# Designing a minibinder for a Pedobacter response regulator

Target, a Pedobacter response regulator or possibly one domain of it: MMEKRILVVDNDDEMGDLFKEIFNDGSYTIFFHEETDDVFELIKAHDPHVIVLDYNLNGTNGGELCRQIKQNSEVSDIPVILFSGFPKAIYAAENYGYDAFIEKPFDIDEIKETIDTQIDRSTL

Starting binder, 93 residues: ESRAERLYKRLMRVQMRDLREKIRDYRREHPDELDDEDAEAIAEALALLADDDDDSDDAIQALVAALLKLYEELGNDSFYRAAQKIMRAYARR

Co-folded model of the target and the binder:
């Protein structure tokens, strides 16, 4: 049975627990980090099927991390979901290369559908 | 109270806390980009906000009112969409 690995980088530590509650059917593994100095180290460590990045991160923004991922051909095919920054929400004009974005606040159905869609797109 | 109801409440509380923090930080993080009218609107919106952990009906309505006021004064659609999402999530309770 295929395990679905979700890497989440979000500076709100309750978000990690929330993701584990939302995706609590035994099919998913959540890897949560509040920050990262090197997103490629996290990708290497966890081999994720989808990456969720909060826009507002300490020391950088999630859009720039997304751009780094998408510029590296070895990992650029991993779907990246970007949480919008509030109130500086992504106005659709920013070209970070994300595969989907979710504007905060969001509901449970929105995040489940988005993650499942992106995982389905990335499988052969 | 079902598991789904607890999860919706927890998510709502976490996101309301984040919104209140971002409204408070907005004024601090953009001091040179706001004219006097914008700063006044933010101060008025802040005065409406309840404590961070308050998830009562009154606190939710206060957050919605603050978001709508910021939308009217600053024009950023993010405030309006956030207010709509909070209202919809609350109506499901």

The site combines a hydrophobic patch, formed by target L18, F86, P87, P105, F106 and I108, with acidic neighbours such as D12, E14, D17, E21 and E103. The starting binder meets it mainly with helices 1 and 4. All structures and binding effects described here are computed, not measured. Mutations are always in the binder, and each mutant is built on and compared with the running best.

## 1. Positions 7, 76, 82 and 86

With L7→W, N76→T, A82→G and I86→K, predicted binding is much weaker, and no reliable complex emerges. In the starting design, L7 rests against target E21, I22 and I108, N76 hydrogen-bonds to the backbone of target P87, and A82 lies on target F86 and P105. Tryptophan may crowd its site and glycine may loosen helix 4, but the effects cannot be separated. The starting design stays.

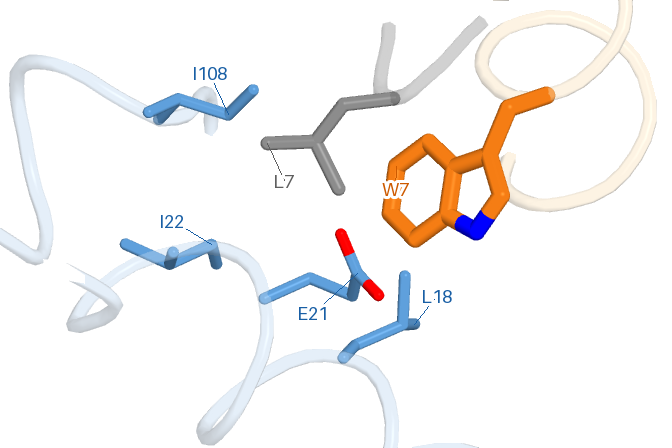
L7→W laid onto the earlier pose near target L18, E21, I22 and I108, with the old side chain gray, the new one orange and target residues blue. Each close-up shows one of several predicted models, with close polar atoms joined by dashes; the text goes by what most predictions agree on, which may be fewer bonds.

## 2. Positions 67, 79 and 82

L67→A, F79→E and A82→V together are expected to hurt binding badly. All three original residues touch target F86, and F79 also meets target P87. The mutant cannot be placed with confidence, plausibly because trimming a leucine and swapping an aromatic ring for a charge dismantles this hydrophobic cluster.

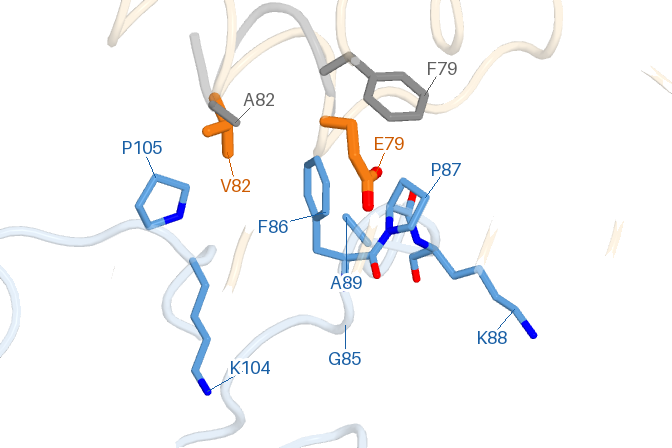
A82→V and F79→E laid onto the earlier pose, near target F86, P87 and P105.

## 3. Positions 11 and 73

The pair L11→Q and E73→A is predicted to diminish binding sharply, leaving the binding mode uncertain. L11 sits against target L18, F106 and D107, whereas E73 has no lasting contact. The likelier cause is a polar amide in a largely hydrophobic spot, although L11→Q is not tested alone.

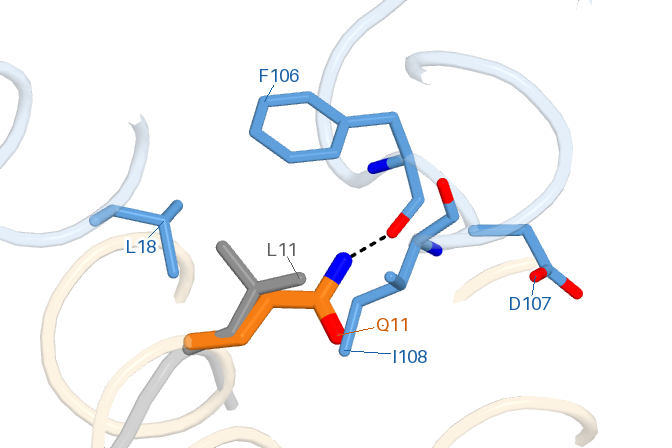
L11→Q beside target L18, F106, D107 and I108.

## 4. Positions 8, 76, 85 and 92

Predicted binding is greatly reduced by Y8→W, N76→Y, K85→A and R92→N, with no dependable model of the complex. K85 hydrogen-bonds to the backbone of target E103 and P105, which an alanine side chain cannot do. That is one candidate explanation, but Y8's packing on target I108 and N76's bond to target P87 are also at stake. R92 only grazes target D107.

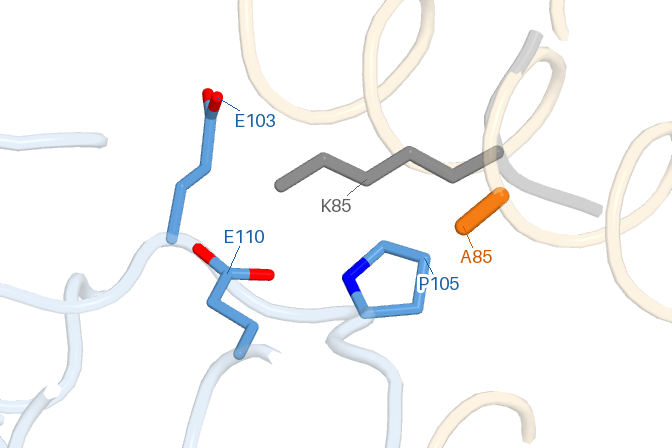
K85→A laid onto the earlier pose, with target E103, P105 and E110.

## 5. Positions 16, 22 and 25

M16→K, K22→M and D25→H make predicted binding much stronger. K22 formerly lay against target F86. Now H25 takes up that contact and M22 just brushes target G85, while position 16 stays out of contact. A histidine ring plausibly suits the aromatic F86 better than aspartate does, and the mutant is also less negative against an acidic target. Elsewhere, binder R13 gains a salt bridge to target E14 and binder L19 leaves target F86. All three mutations carry forward in the new running best.

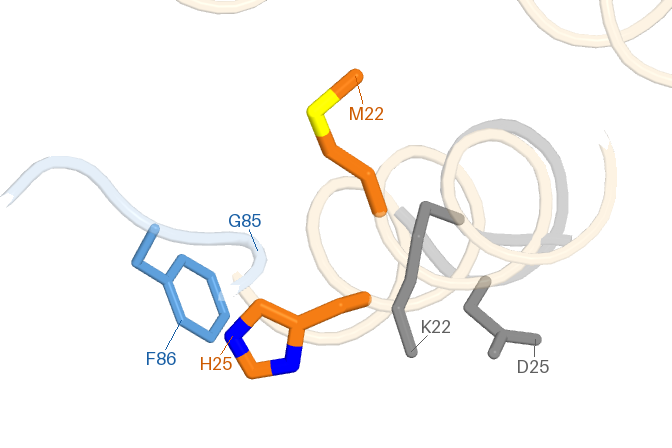
K22→M and D25→H near target G85 and F86, with the old binder laid onto the new pose.

## 6. Positions 10, 13, 78 and 81

For R10→E, R13→Y, S78→F and R81→K, predicted binding is far weaker. R10's salt bridges to target E14 and D17 give way to a glutamate facing those same acids. Y13 hydrogen-bonds to target D12 but cannot replace R13's salt bridge to target E14. On helix 4, both S78's hydrogen bond and R81's salt bridge to target E103 vanish, though F78 reaches target P105. Lost charge pairing probably outweighs the new contacts.

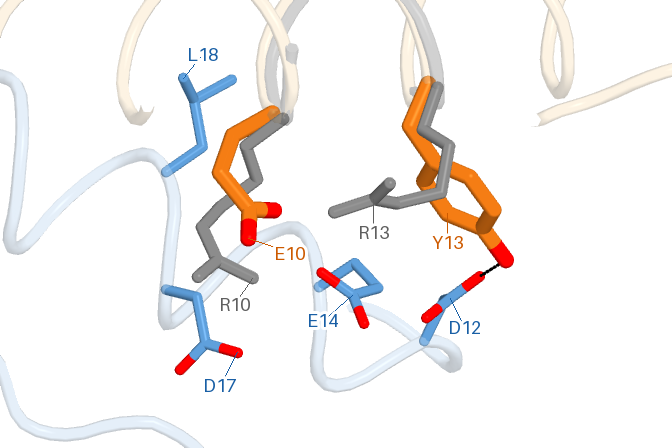
R10→E and R13→Y beside target D12, E14, D17 and L18.

## 7. Positions 70 and 73

L70→A with E73→K is expected to hurt binding. Neither helix 3 position holds a contact with the target before or after, so the interface does not explain the result. Shortening the leucine could weaken the binder's own packing.

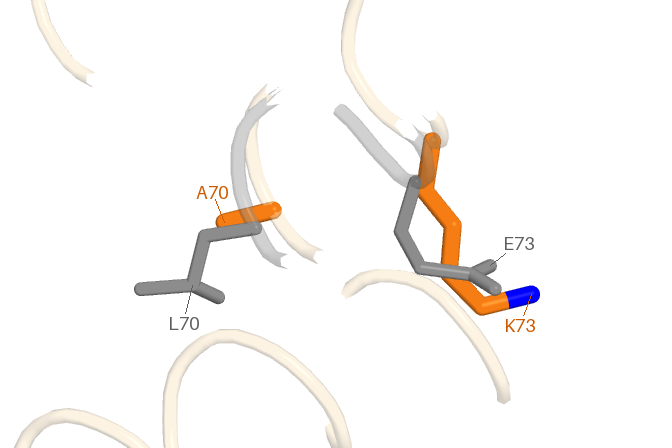
L70→A and E73→K, with no target residue close enough to draw.

## 8. Positions 18 and 19

Predicted binding is improved by D18→Q and L19→V. Binder D18 forms a salt bridge with target K104 but also sits near the like charge of target D12. Neutral Q18 gives up both, keeps the packing on target K104 and P105, and adds target F106. V19 touches target P105 as the leucine did. Relieved repulsion and extra packing may be worth more than the lost salt bridge. The pair joins the running best.

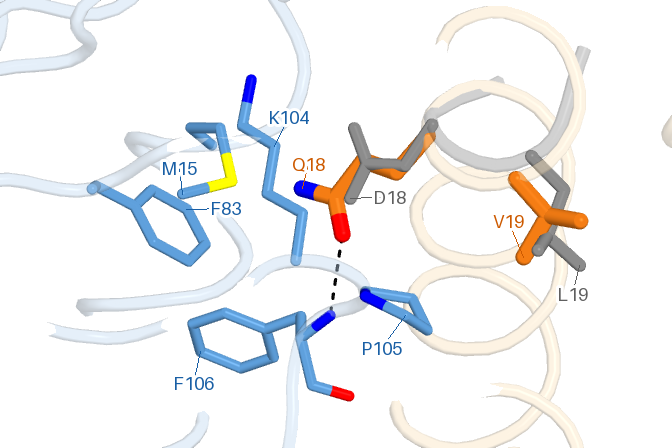
D18→Q and L19→V near target K104, P105 and F106.

## 9. Positions 3, 15, 32 and 38

R3→A, Q15→M, D32→E and D38→G are predicted to boost binding. A3 loses the arginine's hydrogen bonds to target E21 and N24. Binder M15 stays on target P105 but lacks the glutamine's bond to the backbone of target F106, and positions 32 and 38 remain out of contact. Methionine may suit the nonpolar proline ring, though no added contact accounts for the gain. This mutant becomes the running best.

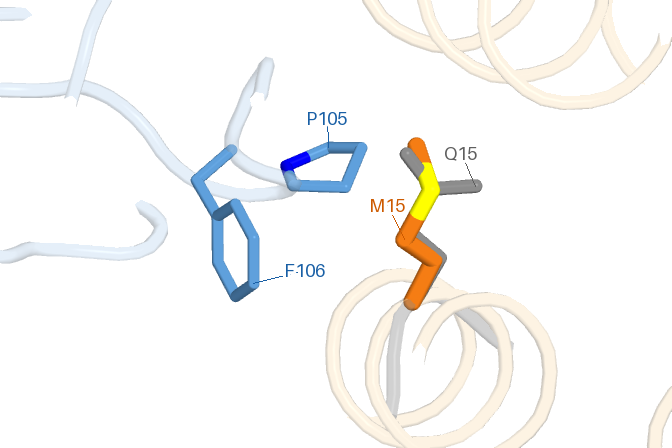
Q15→M next to target P105 and F106.

## 10. Positions 68, 77 and 82

L68→I, D77→P and A82→S leave predicted binding essentially unchanged. S82 lies on target P105 just as alanine does, and the other two positions make no regular contact. A small polar group appears tolerable beside the proline. The mutations are not kept.

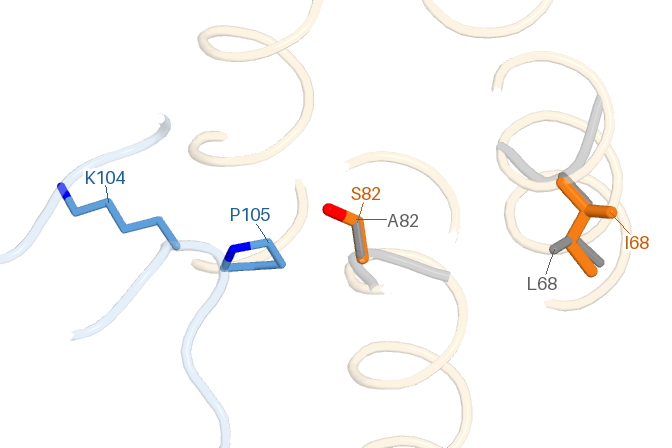
A82→S and L68→I, with target K104 and P105.

## 11. Positions 17 and 88

With R17→F and R88→E, predicted binding is weaker. Binder R17 bridges target D12 and E14, whereas F17 only rests against target N11 and D12. R88's salt bridge to target D107 becomes a like-charge encounter. Binder R92 picks up D107, apparently without making up the difference. Both mutations remove a positive charge from an acidic part of the site.

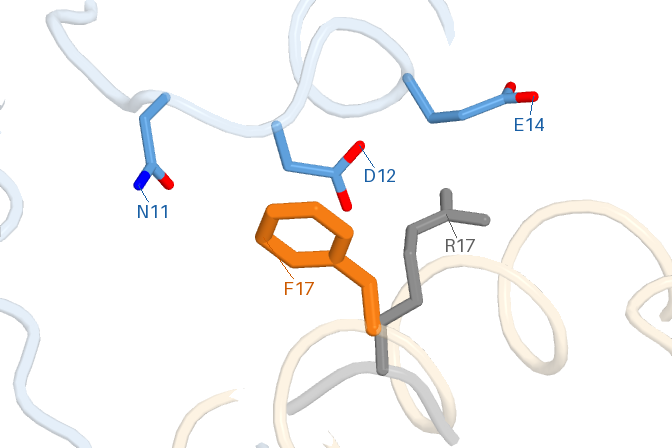
R17→F beside target N11, D12 and E14.

## 12. Positions 24, 68 and 82

Predicted binding is about the same after R24→K, L68→I and A82→S. The conservative swaps at 24 and 68 lie outside the contact surface, and S82 again keeps its place on target P105. This agrees with mutant 10, and the running best stands.

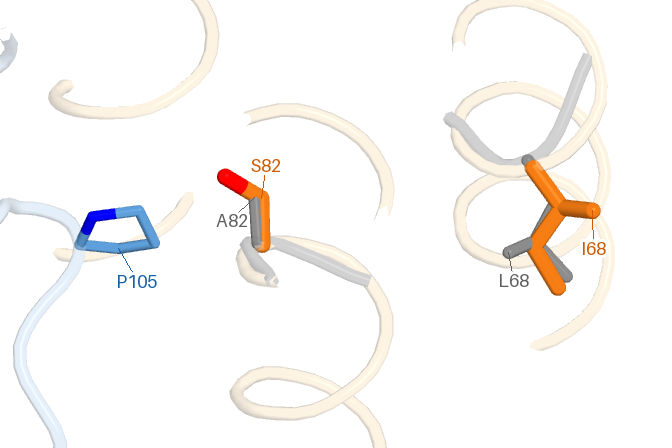
A82→S and L68→I, with target P105.

## 13. Positions 10, 15 and 19

R10→L, M15→W and V19→F reduce predicted binding. L10 keeps the packing on target E14, D17 and L18 but forfeits the salt bridges to target E14 and E21, even as binder R6 picks up E21. W15 trades packing on target P105 for a hydrogen bond to the backbone of target F106, while F19 stays on P105. Binder S78 and R81 also lose target E103, so the larger rings may be shifting the fit.

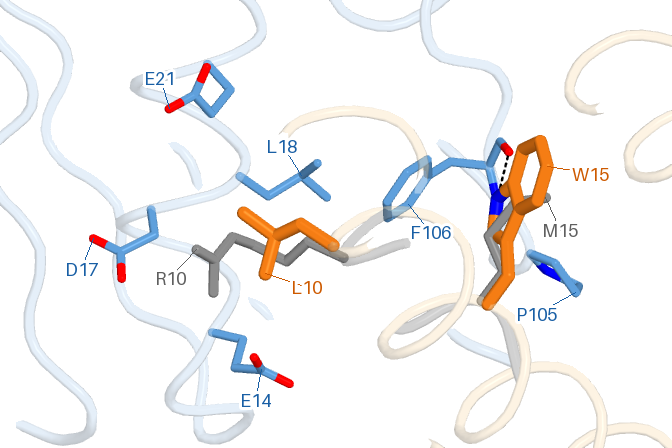
R10→L and M15→W with target E14, D17, L18, E21, P105 and F106.

## 14. Positions 52 and 73

D52→P and E73→K have no appreciable effect on predicted binding. Neither the loop position nor the helix 3 position engages the target. Since E73→K is tolerated here, L70→A becomes the likelier cause of mutant 7's decline. Neither mutation is retained.

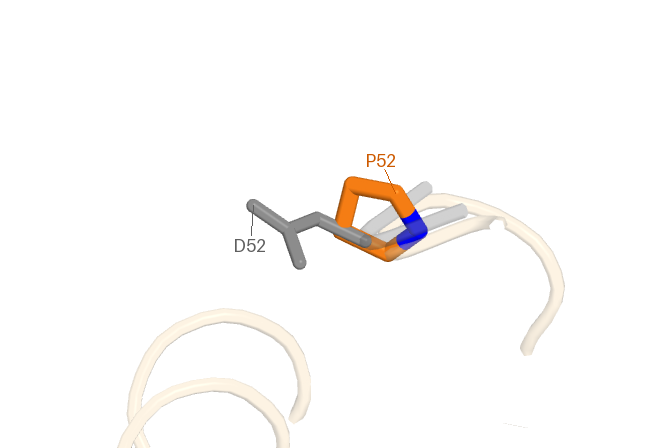
D52→P, with no target residue close enough to draw.

## 15. Positions 7, 13 and 82

Predicted binding holds level with L7→V, R13→K and A82→M. V7 touches target E21 instead of I108, and K13 preserves the salt bridge to target E14, suggesting that either positive side chain serves. M82 still meets target P105, so size alone at position 82 is unlikely to explain mutant 2. The running best stays.

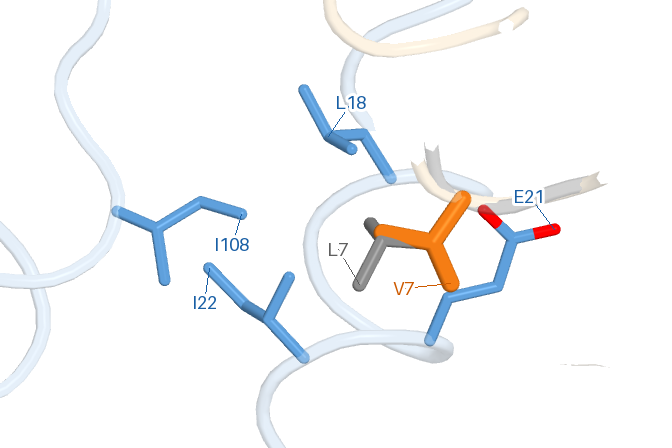
L7→V near target L18, E21, I22 and I108.

## 16. Positions 10, 78 and 92

R10→H, S78→R and R92→F are expected to hurt binding severely. H10 hydrogen-bonds to target E14 and E21 but, being mostly neutral, forms neither of the arginine's salt bridges. R78 gives up serine's bond to target E103 and meets target G85 and P87 instead. F92 loses both the salt bridge to target D109 and the packing on target I108. Lost charge pairing at both ends of the site is a plausible cause.

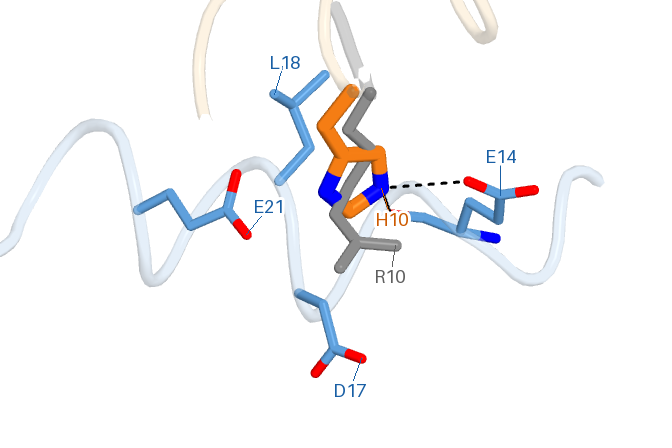
R10→H beside target E14, D17, L18 and E21.

## The final design

Mutant 9 is the best overall, with a confidently modelled interface and predicted binding far stronger than at the start. It carries R3→A, Q15→M, M16→K, D18→Q, L19→V, K22→M, D25→H, D32→E and D38→G.

Final sequence: ESAAERLYKRLMRVMKRQVREMIRHYRREHPEELDDEGAEAIAEALALLADDDDDSDDAIQALVAALLKLYEELGNDSFYRAAQKIMRAYARR

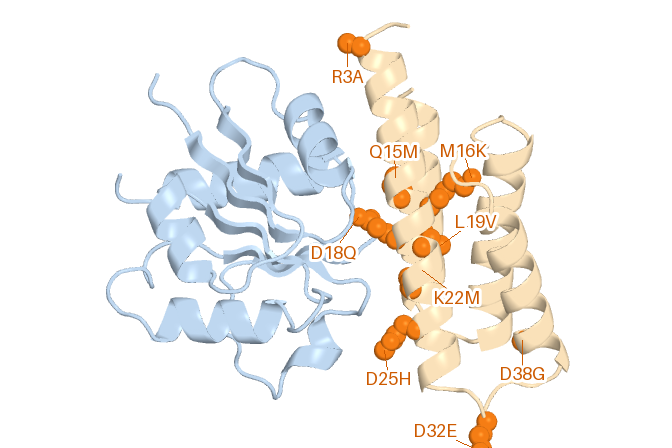
The final complex, with the target pale blue, the binder pale orange and side chains that differ from the start as orange spheres.

## What this target wants

The predictions favor a hydrophobic centre ringed by positive charge, though every mutant combines mutations, so individual preferences are inferences.

In the centre, binder L11 and V14 cover target L18 and F106, and binder M15, V19 and A82 surround target P105. Modest nonpolar side chains suit these positions, with serine or methionine also tolerated at 82 and valine at 7. Neutral binder Q18 hydrogen-bonds to the backbone of target F106, and binder H25 supplies a ring against target F86.

Around the rim, binder R10, R13 and R17 pair with the acidic cluster of target D12, E14 and E21, and lysine can serve at 13. On helix 4, binder S78 and R81 hold target E103, while binder K85, R88 and R92 pair with target E110, D107 and D109 respectively. K85 also bonds to the target backbone.

The predictions argue against acids at binder positions 10, 18 and 88, and against uncharged replacements for the rim arginines: every mutant that replaces R10 fares worse. Bulky residues at 7, 15, 19 or 78, a polar residue at 11, and the loss of hydrophobic side chains at 67, 70 or 79 also appear only in mutants with weaker predicted binding.